The starting design is a 66-residue minibinder that lays two of its three helices against a mostly helical face of the putative pre-16S rRNA nuclease of Shouchella clausii, or possibly one domain of it. All structures and effects on binding described here come from computation, not experiment.

Target: MKTIGLDVGTKTIGVAISDAFGWTAQGLPTIQRSEDDPNRDFEALAQLIKENDVQKVVIGYPKNMNGTVGESATRSETFARTLEQQCNVQTVLWDERLTTAAAQRVLIDADVSRKKRKKAVDKMAAVFILQGYLDRQSHTLT

Starting design: DEELFILIRIIFQILINMAATGEMSSSELSKLMKVLKRLAKEAGGNKKIRDLAKKYIKEAEEILKN

Folding the sequences together gives this model.
Amino acid sequence: MKTIGLDVGTKTIGVAISDAFGWTAQGLPTIQRSEDDPNRDFEALAQLIKENDVQKVVIGYPKNMNGTVGESATRSETFARTLEQQCNVQTVLWDERLTTAAAQRVLIDADVSRKKRKKAVDKMAAVFILQGYLDRQSHTLT
Amino acid sequence: DEELFILIRIIFQILINMAATGEMSSSELSKLMKVLKRLAKEAGGNKKIRDLAKKYIKEAEEILKN
Repeated sequence: MKTIGLDVGTKTIGVAISDAFGWTAQGLPTIQRSEDDPNRDFEALAQLIKENDVQKVVIGYPKNMNGTVGESATRSETFARTLEQQCNVQTVLWDERLTTAAAQRVLIDADVSRKKRKKAVDKMAAVFILQGYLDRQSHTLT
Repeated sequence: DEELFILIRIIFQILINMAATGEMSSSELSKLMKVLKRLAKEAGGNKKIRDLAKKYIKEAEEILKN
């Protein structure tokens, strides 16, 4: 049983998947969202869910830094509801503010340029979301 | 301690994923490894976090060797 992490954007969906033990998140190819048929996005996810025996999908919840809910967070809520209905999975909305900040801090400490930091964070967003969730679950089990 | 755990996990994920893509130079990856090792020293009194950091350092070094 594996867990999927999603970073839902307007044009793309970032995807990550856990190992069987729920220890480490690994990135998967980004889904290009369909303008013609929104159901194709959910069909792609449904196939991935079935192929990997996924029962839980973690979706990034991009709150404003002050903790308020904006348009991006509301969009993620709507996506999660639709995914639950169409794919019969449990979803969890995950606050990504701490993981984003942690990623920036470690990249700054490693003297990575601002341009490269932005590219890395953007590309790894789904991995960070899922890894943050997995870390919290592991902490509570032992 | 939770913040340090998150930092150690995050930097490990950056290391293993960025090495695979070639988007960061070996110099940049080496600097990231140094940050991971420093965070492991900061974990000092928390055995669980220290042991995880040591495991991740070993795993990352294997990946960077290839």

The binder's first helix sets Leu7, Ile10, Ile11 and Ile14 against a nonpolar patch that includes the target's Ala102, Val106, Leu107 and Phe128, while its second helix rests on target Ala110. Around this core, binder Glu2, Arg9, Glu23 and Glu28 form salt bridges with target Arg136, Asp135, Lys123 and Lys116, respectively.

## Trial 1: Q13R+V35I

By the model's reckoning, Q13R+V35I binds about as well as the running best, here the starting design. Binder Gln13 hydrogen-bonds to the target's Gln131 and Ala25 backbone, whereas arginine only rests against Thr24. Ile35 keeps valine's contacts with target Asp109 and Ala110. A new salt bridge from binder Lys31 to target Asp111 may offset the lost bonds. Neither edit is kept.

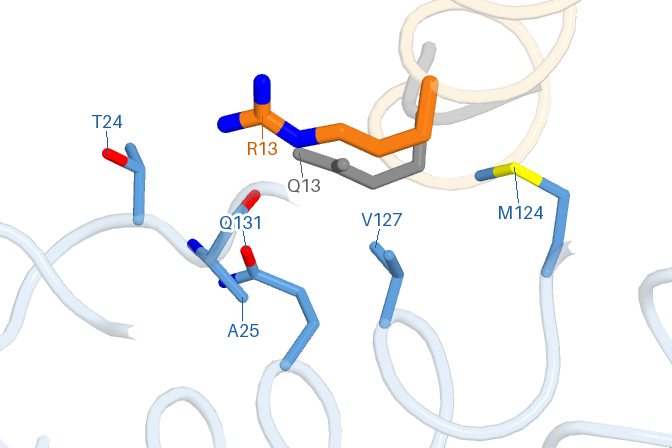
Q13R near target Thr24, Ala25 and Gln131, with the old side chain gray, the new one orange and target residues blue. Throughout, dashed lines are the polar contacts of just the one model drawn; a bond that most other predictions lack is treated as absent in the text.

## Trial 2: R9A+I14Y

R9A+I14Y leaves a much weaker predicted binder, with no reliable placement on the target. Alanine cannot reproduce Arg9's salt bridge to target Asp135, and tyrosine brings a bulky ring where Ile14 fits against target Leu107, Met124 and Phe128. Either could be responsible.

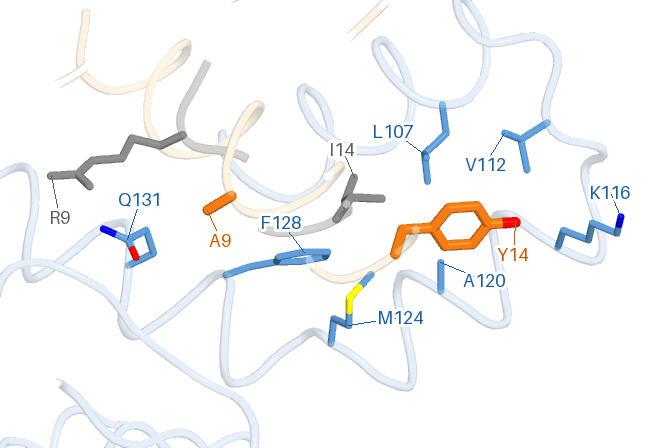
I14Y and R9A with target Leu107, Met124, Phe128 and Gln131.

## Trial 3: F5I+I11F

With F5I+I11F, the computed hold on the target loosens, and the binder's position becomes uncertain. In the running best, Phe5 lies against target Asp135 and Ile11 against target Val106. An aromatic ring at position 11 might crowd the core, but the two edits cannot be separated.

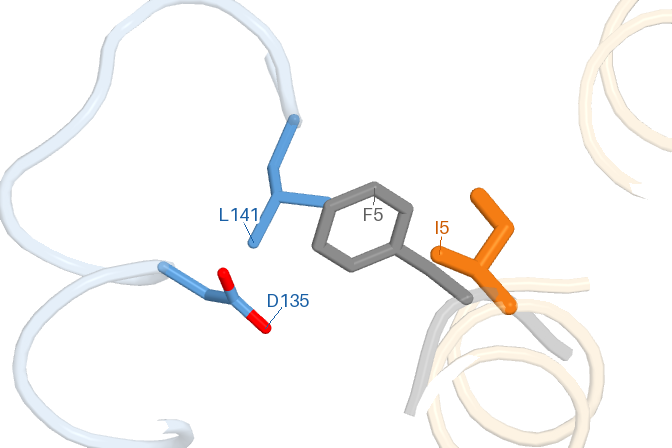
F5I beside target Asp135 and Leu141.

## Trial 4: N17D+E23N

If N17D+E23N is tested, it should come out roughly level with the running best. Asn23 gives up glutamate's salt bridge to target Lys123, while Asp17 forms one with the same lysine and still touches target Met124. The charge pair simply moves, which may explain the even result. The starting design stays.

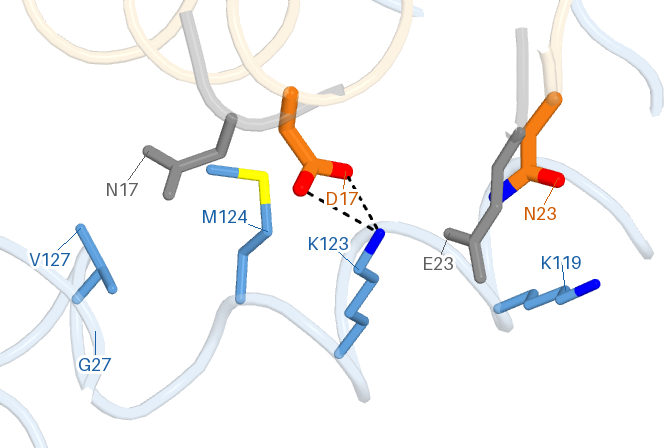
N17D and E23N around target Lys119, Lys123 and Met124.

## Trial 5: Q13W+I14R

The model rates Q13W+I14R a far weaker binder than the running best and cannot place it with confidence. Tryptophan replaces a compact hydrogen-bonding side chain, and arginine puts a charge where Ile14 meets target Leu107 and Phe128. Burying an unpaired charge is usually costly, though the tryptophan may contribute too.

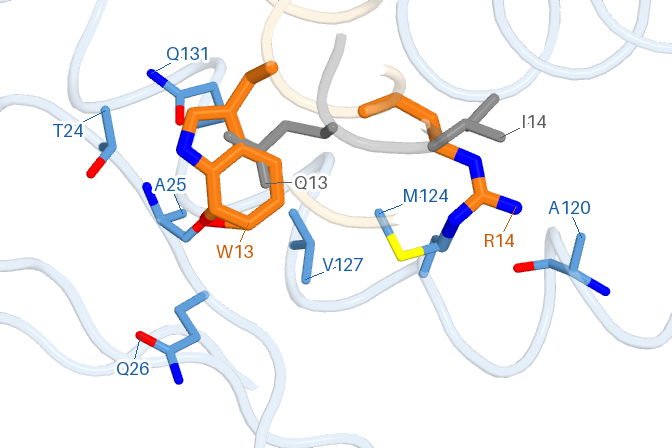
Q13W and I14R with target Ala25, Met124, Val127 and Gln131.

## Trial 6: K48R+I49L

K48R+I49L yields a stronger predicted binder and becomes the running best. In the binder's third helix, Lys48 only grazes target Thr142, whereas arginine, with its broad guanidinium group, hydrogen-bonds to His139. Position 49 makes no lasting target contact before or after. The new bond is a plausible cause, although leucine could help within the binder's fold.

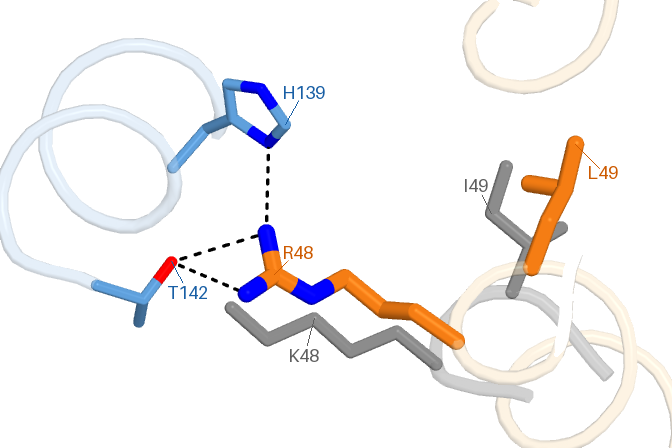
K48R and I49L with target His139 and Thr142.

## Trial 7: I14T+R48E

The modelled effect of I14T+R48E is a much looser hold. Smaller and more polar than isoleucine, Thr14 leaves target Leu107 and Phe128 for Lys123 and Met124, and Glu48 loses arginine's bond to target His139. The whole binder shifts, suggesting that one or both original residues help keep it seated.

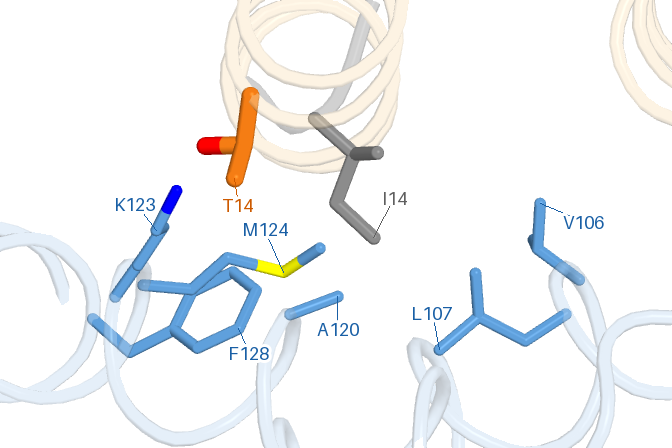
I14T among target Leu107, Lys123, Met124 and Phe128.

## Trial 8: I10V+K31R

I10V+K31R should come out ahead of the running best, and both edits are carried forward. Val10 gives up target Thr99 but keeps Ala102, Ala103 and Phe128, and binder Ile14 now reaches Ala103 too. Where Lys31 merely leans on target Ala110, arginine hydrogen-bonds to the backbone of Ala110 and Asp111. Closer core packing and the added bonds may both help.

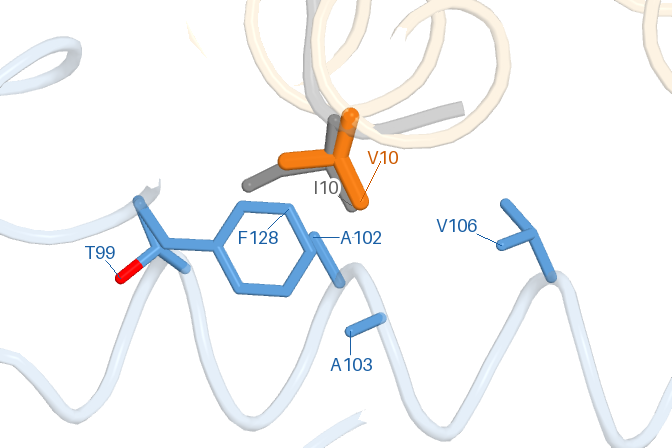
I10V with target Thr99, Ala102, Ala103 and Phe128.

## Trial 9: I14V+L39H

By the model's reckoning, I14V+L39H binds far more weakly than the running best. Valine is only one carbon smaller than Ile14, yet it trades target Ala103, Leu107 and Phe128 for Met124 alone. Like the leucine it replaces, His39 hardly meets the target. The contacts therefore point to position 14, without isolating it.

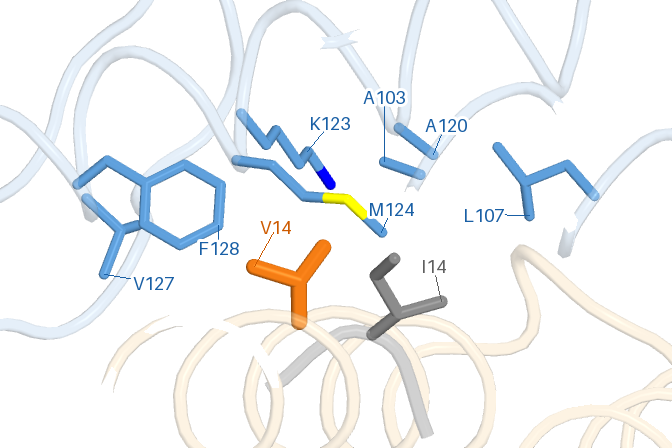
I14V among target Ala103, Leu107, Met124 and Phe128.

## Trial 10: E2W+I6Y+Q13W+R31L

E2W+I6Y+Q13W+R31L makes the predicted binding much weaker and leaves no trustworthy binding arrangement. The edits remove the groups that pair Glu2 with target Arg136 and bond Arg31 to the target backbone. They also add three large rings to the first helix, one where Ile6 meets target Leu98 and Thr99. No single edit can be blamed.

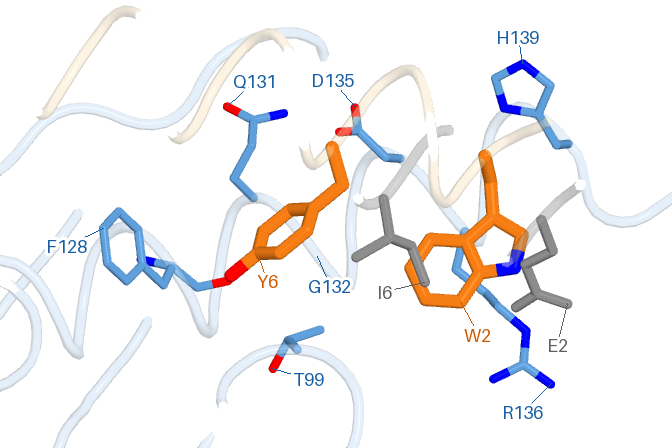
I6Y and E2W with target Thr99, Phe128, Asp135 and Arg136.

## Trial 11: L32I+R48T

For L32I+R48T, the expected hold on the target is looser. Ile32 keeps leucine's contact with target Ala110 and adds Leu107, but short Thr48 no longer reaches target Thr140, where arginine now lies. The lost reach may matter, as may isoleucine's poorer suitability for a helix.

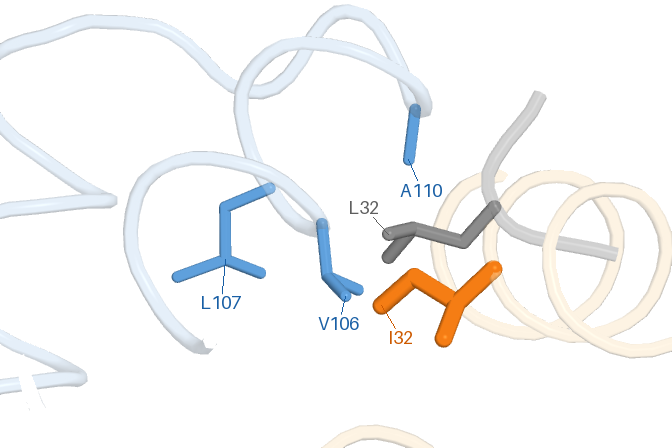
L32I beside target Val106, Leu107 and Ala110.

## Trial 12: V10S+V35L

If V10S+V35L is tested, it should fall behind the running best. Small, polar Ser10 only skims the target's Ala102, Ala103 and Phe128, which valine covers. Leu35 keeps target Val106 but loses Asp109 and Ala110, and binder Arg38 loses its salt bridge to Asp109. Packing thins at both sites, a likely reason for the decline.

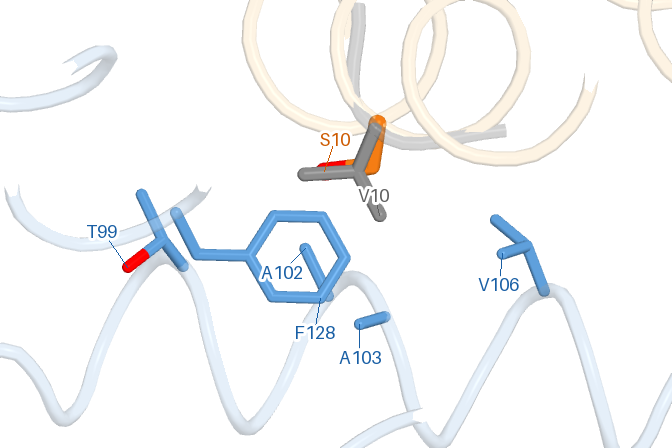
V10S with target Ala102, Ala103 and Phe128.

## Trial 13: Q13D+N17H

The model judges Q13D+N17H a stronger binder, and it becomes the running best. Asp13 retains little of glutamine's contact with target Gln131, while His17 lies against target Met124 as asparagine does. Binder Arg48 also leaves target Thr140. These contacts do not explain the gain.

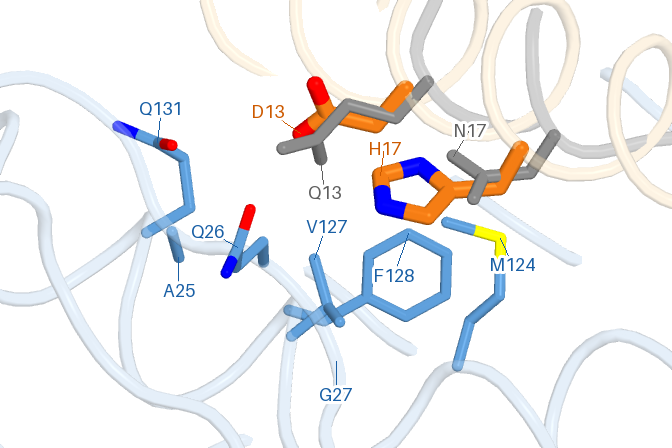
Q13D and N17H near target Ala25, Met124, Val127 and Gln131.

## Trial 14: L7V+E28D

L7V+E28D leaves the binder far weaker in prediction, and its placement is doubtful. Both edits shorten a side chain: Leu7 spans target Ala102, Arg105 and Val106, and Glu28 reaches target Lys116 for a salt bridge. Similar chemistry may be insufficient without the original length.

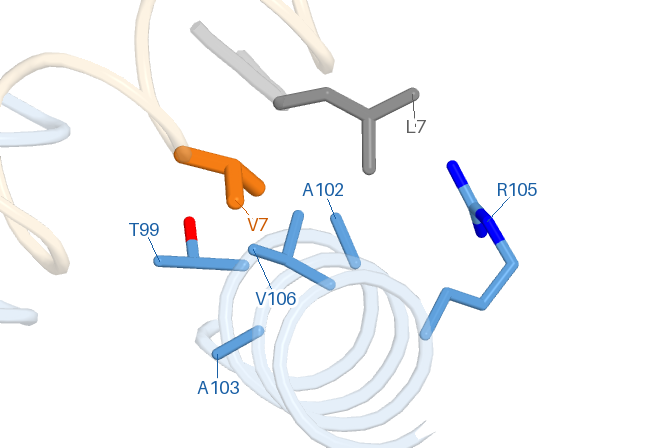
L7V beside target Ala102, Arg105 and Val106.

## Trial 15: F5A+L7E+M18L+E23V

With F5A+L7E+M18L+E23V, the computed hold tightens, and all four edits are carried forward. Glu7 keeps leucine's contacts with target Ala102 and Val106 while forming a salt bridge to Arg105. Leu18 adds target Lys123 to methionine's partners, Ala120 and Met124. Val23 exchanges a salt bridge for packing against target Lys119, Ala120 and Lys123, plausibly using the lysines' hydrocarbon stems. Ala5 loses target Asp135 but keeps Leu141, and binder His17 gains a hydrogen bond to the target's Ala25 backbone. The credit belongs to the set.

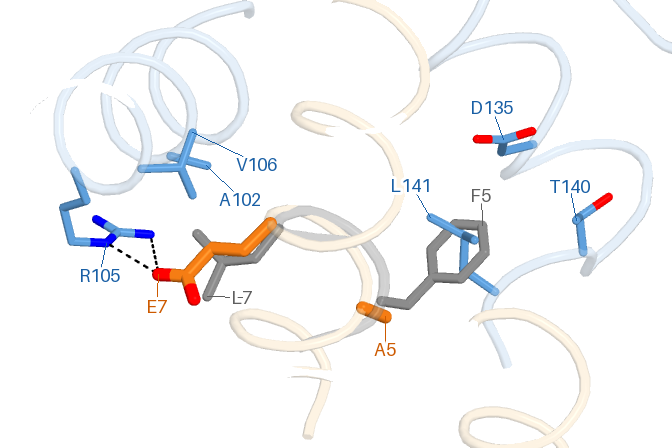
L7E and F5A with target Arg105, Val106, Asp135 and Leu141.

## Trial 16: L18Y+E28R

L18Y+E28R is expected to finish far behind the running best. Of Leu18's partners on the target, tyrosine retains only Ala120. Arg28 replaces the salt bridge to target Lys116 with a like charge close by, and binder His17 loses its backbone hydrogen bond. Poor fit and repulsion probably combine.

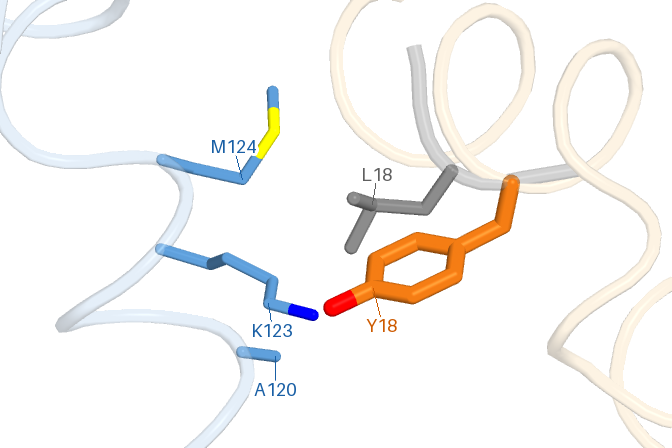
L18Y with target Ala120, Lys123 and Met124.

## Trial 17: E2F+I63H

By the model's reckoning, E2F+I63H is about as good a binder as the running best. Phe2 swaps the salt bridge to target Arg136 for contact with Thr142, apparently an even trade. Position 63 has no persistent target contact in either form. Neither edit is kept.

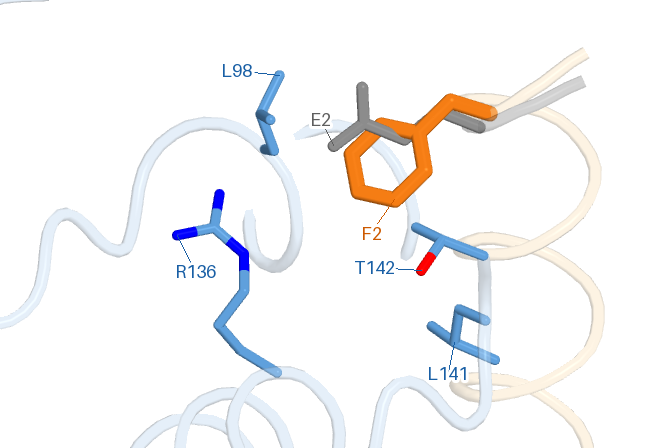
E2F with target Arg136, Leu141 and Thr142.

## Trial 18: E2F+E3I

E2F+E3I leaves predicted binding essentially unchanged and is not adopted. Phe2 again gives up target Arg136, this time settling on Leu98, and Ile3 loses glutamate's salt bridge to target Arg105. Losing both pairs at so little cost suggests that this end of the helix is tolerant.

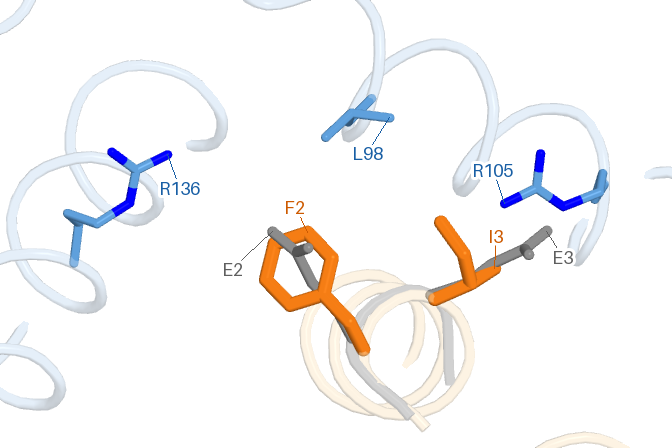
E2F and E3I with target Leu98, Arg105 and Arg136.

## The resulting design

The best design overall comes from trial 15 and carries F5A+L7E+I10V+Q13D+N17H+M18L+E23V+K31R+K48R+I49L. Its predicted binding is far stronger than that of the starting design, and its interface is modelled with confidence.

Final design: DEELAIEIRVIFDILIHLAATGVMSSSELSRLMKVLKRLAKEAGGNKRLRDLAKKYIKEAEEILKN

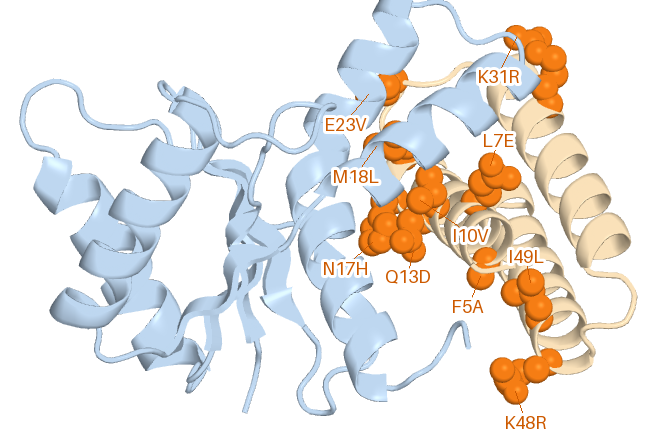
The final complex, with the target pale blue, the binder pale orange and the side chains that differ from the start as orange spheres.

## What this target wants

The predictions favor a core of medium-sized aliphatic side chains, although every inference here rests on combined edits. Binder Val10 covers target Ala102, Ala103 and Phe128, Ile11 meets Val106, and Ile14 lies on Leu107 and Phe128. Leu18 and Val23 extend this packing toward target Ala120 and Lys123, while Leu32 and Val35 cover Ala110. Position 14 looks especially demanding: every variant replacing its isoleucine, whether with something larger, smaller or charged, is predicted to bind far more weakly.

Around the core, the predictions favor long side chains that complement the target: glutamate at binder positions 7 and 28 for Arg105 and Lys116, and arginine at 9 and 38 for Asp135 and Asp109. Arg31 and His17 supply hydrogen bonds to the target backbone, and Arg48 reaches its C-terminal tail. Positions 2 and 3 appear more forgiving.

The changes to avoid, on these predictions, are large rings at binder positions 11, 13, 14 and 18, a small polar residue at 10, shorter side chains at 7, 28 and 48, and a positive charge facing the target's Lys116.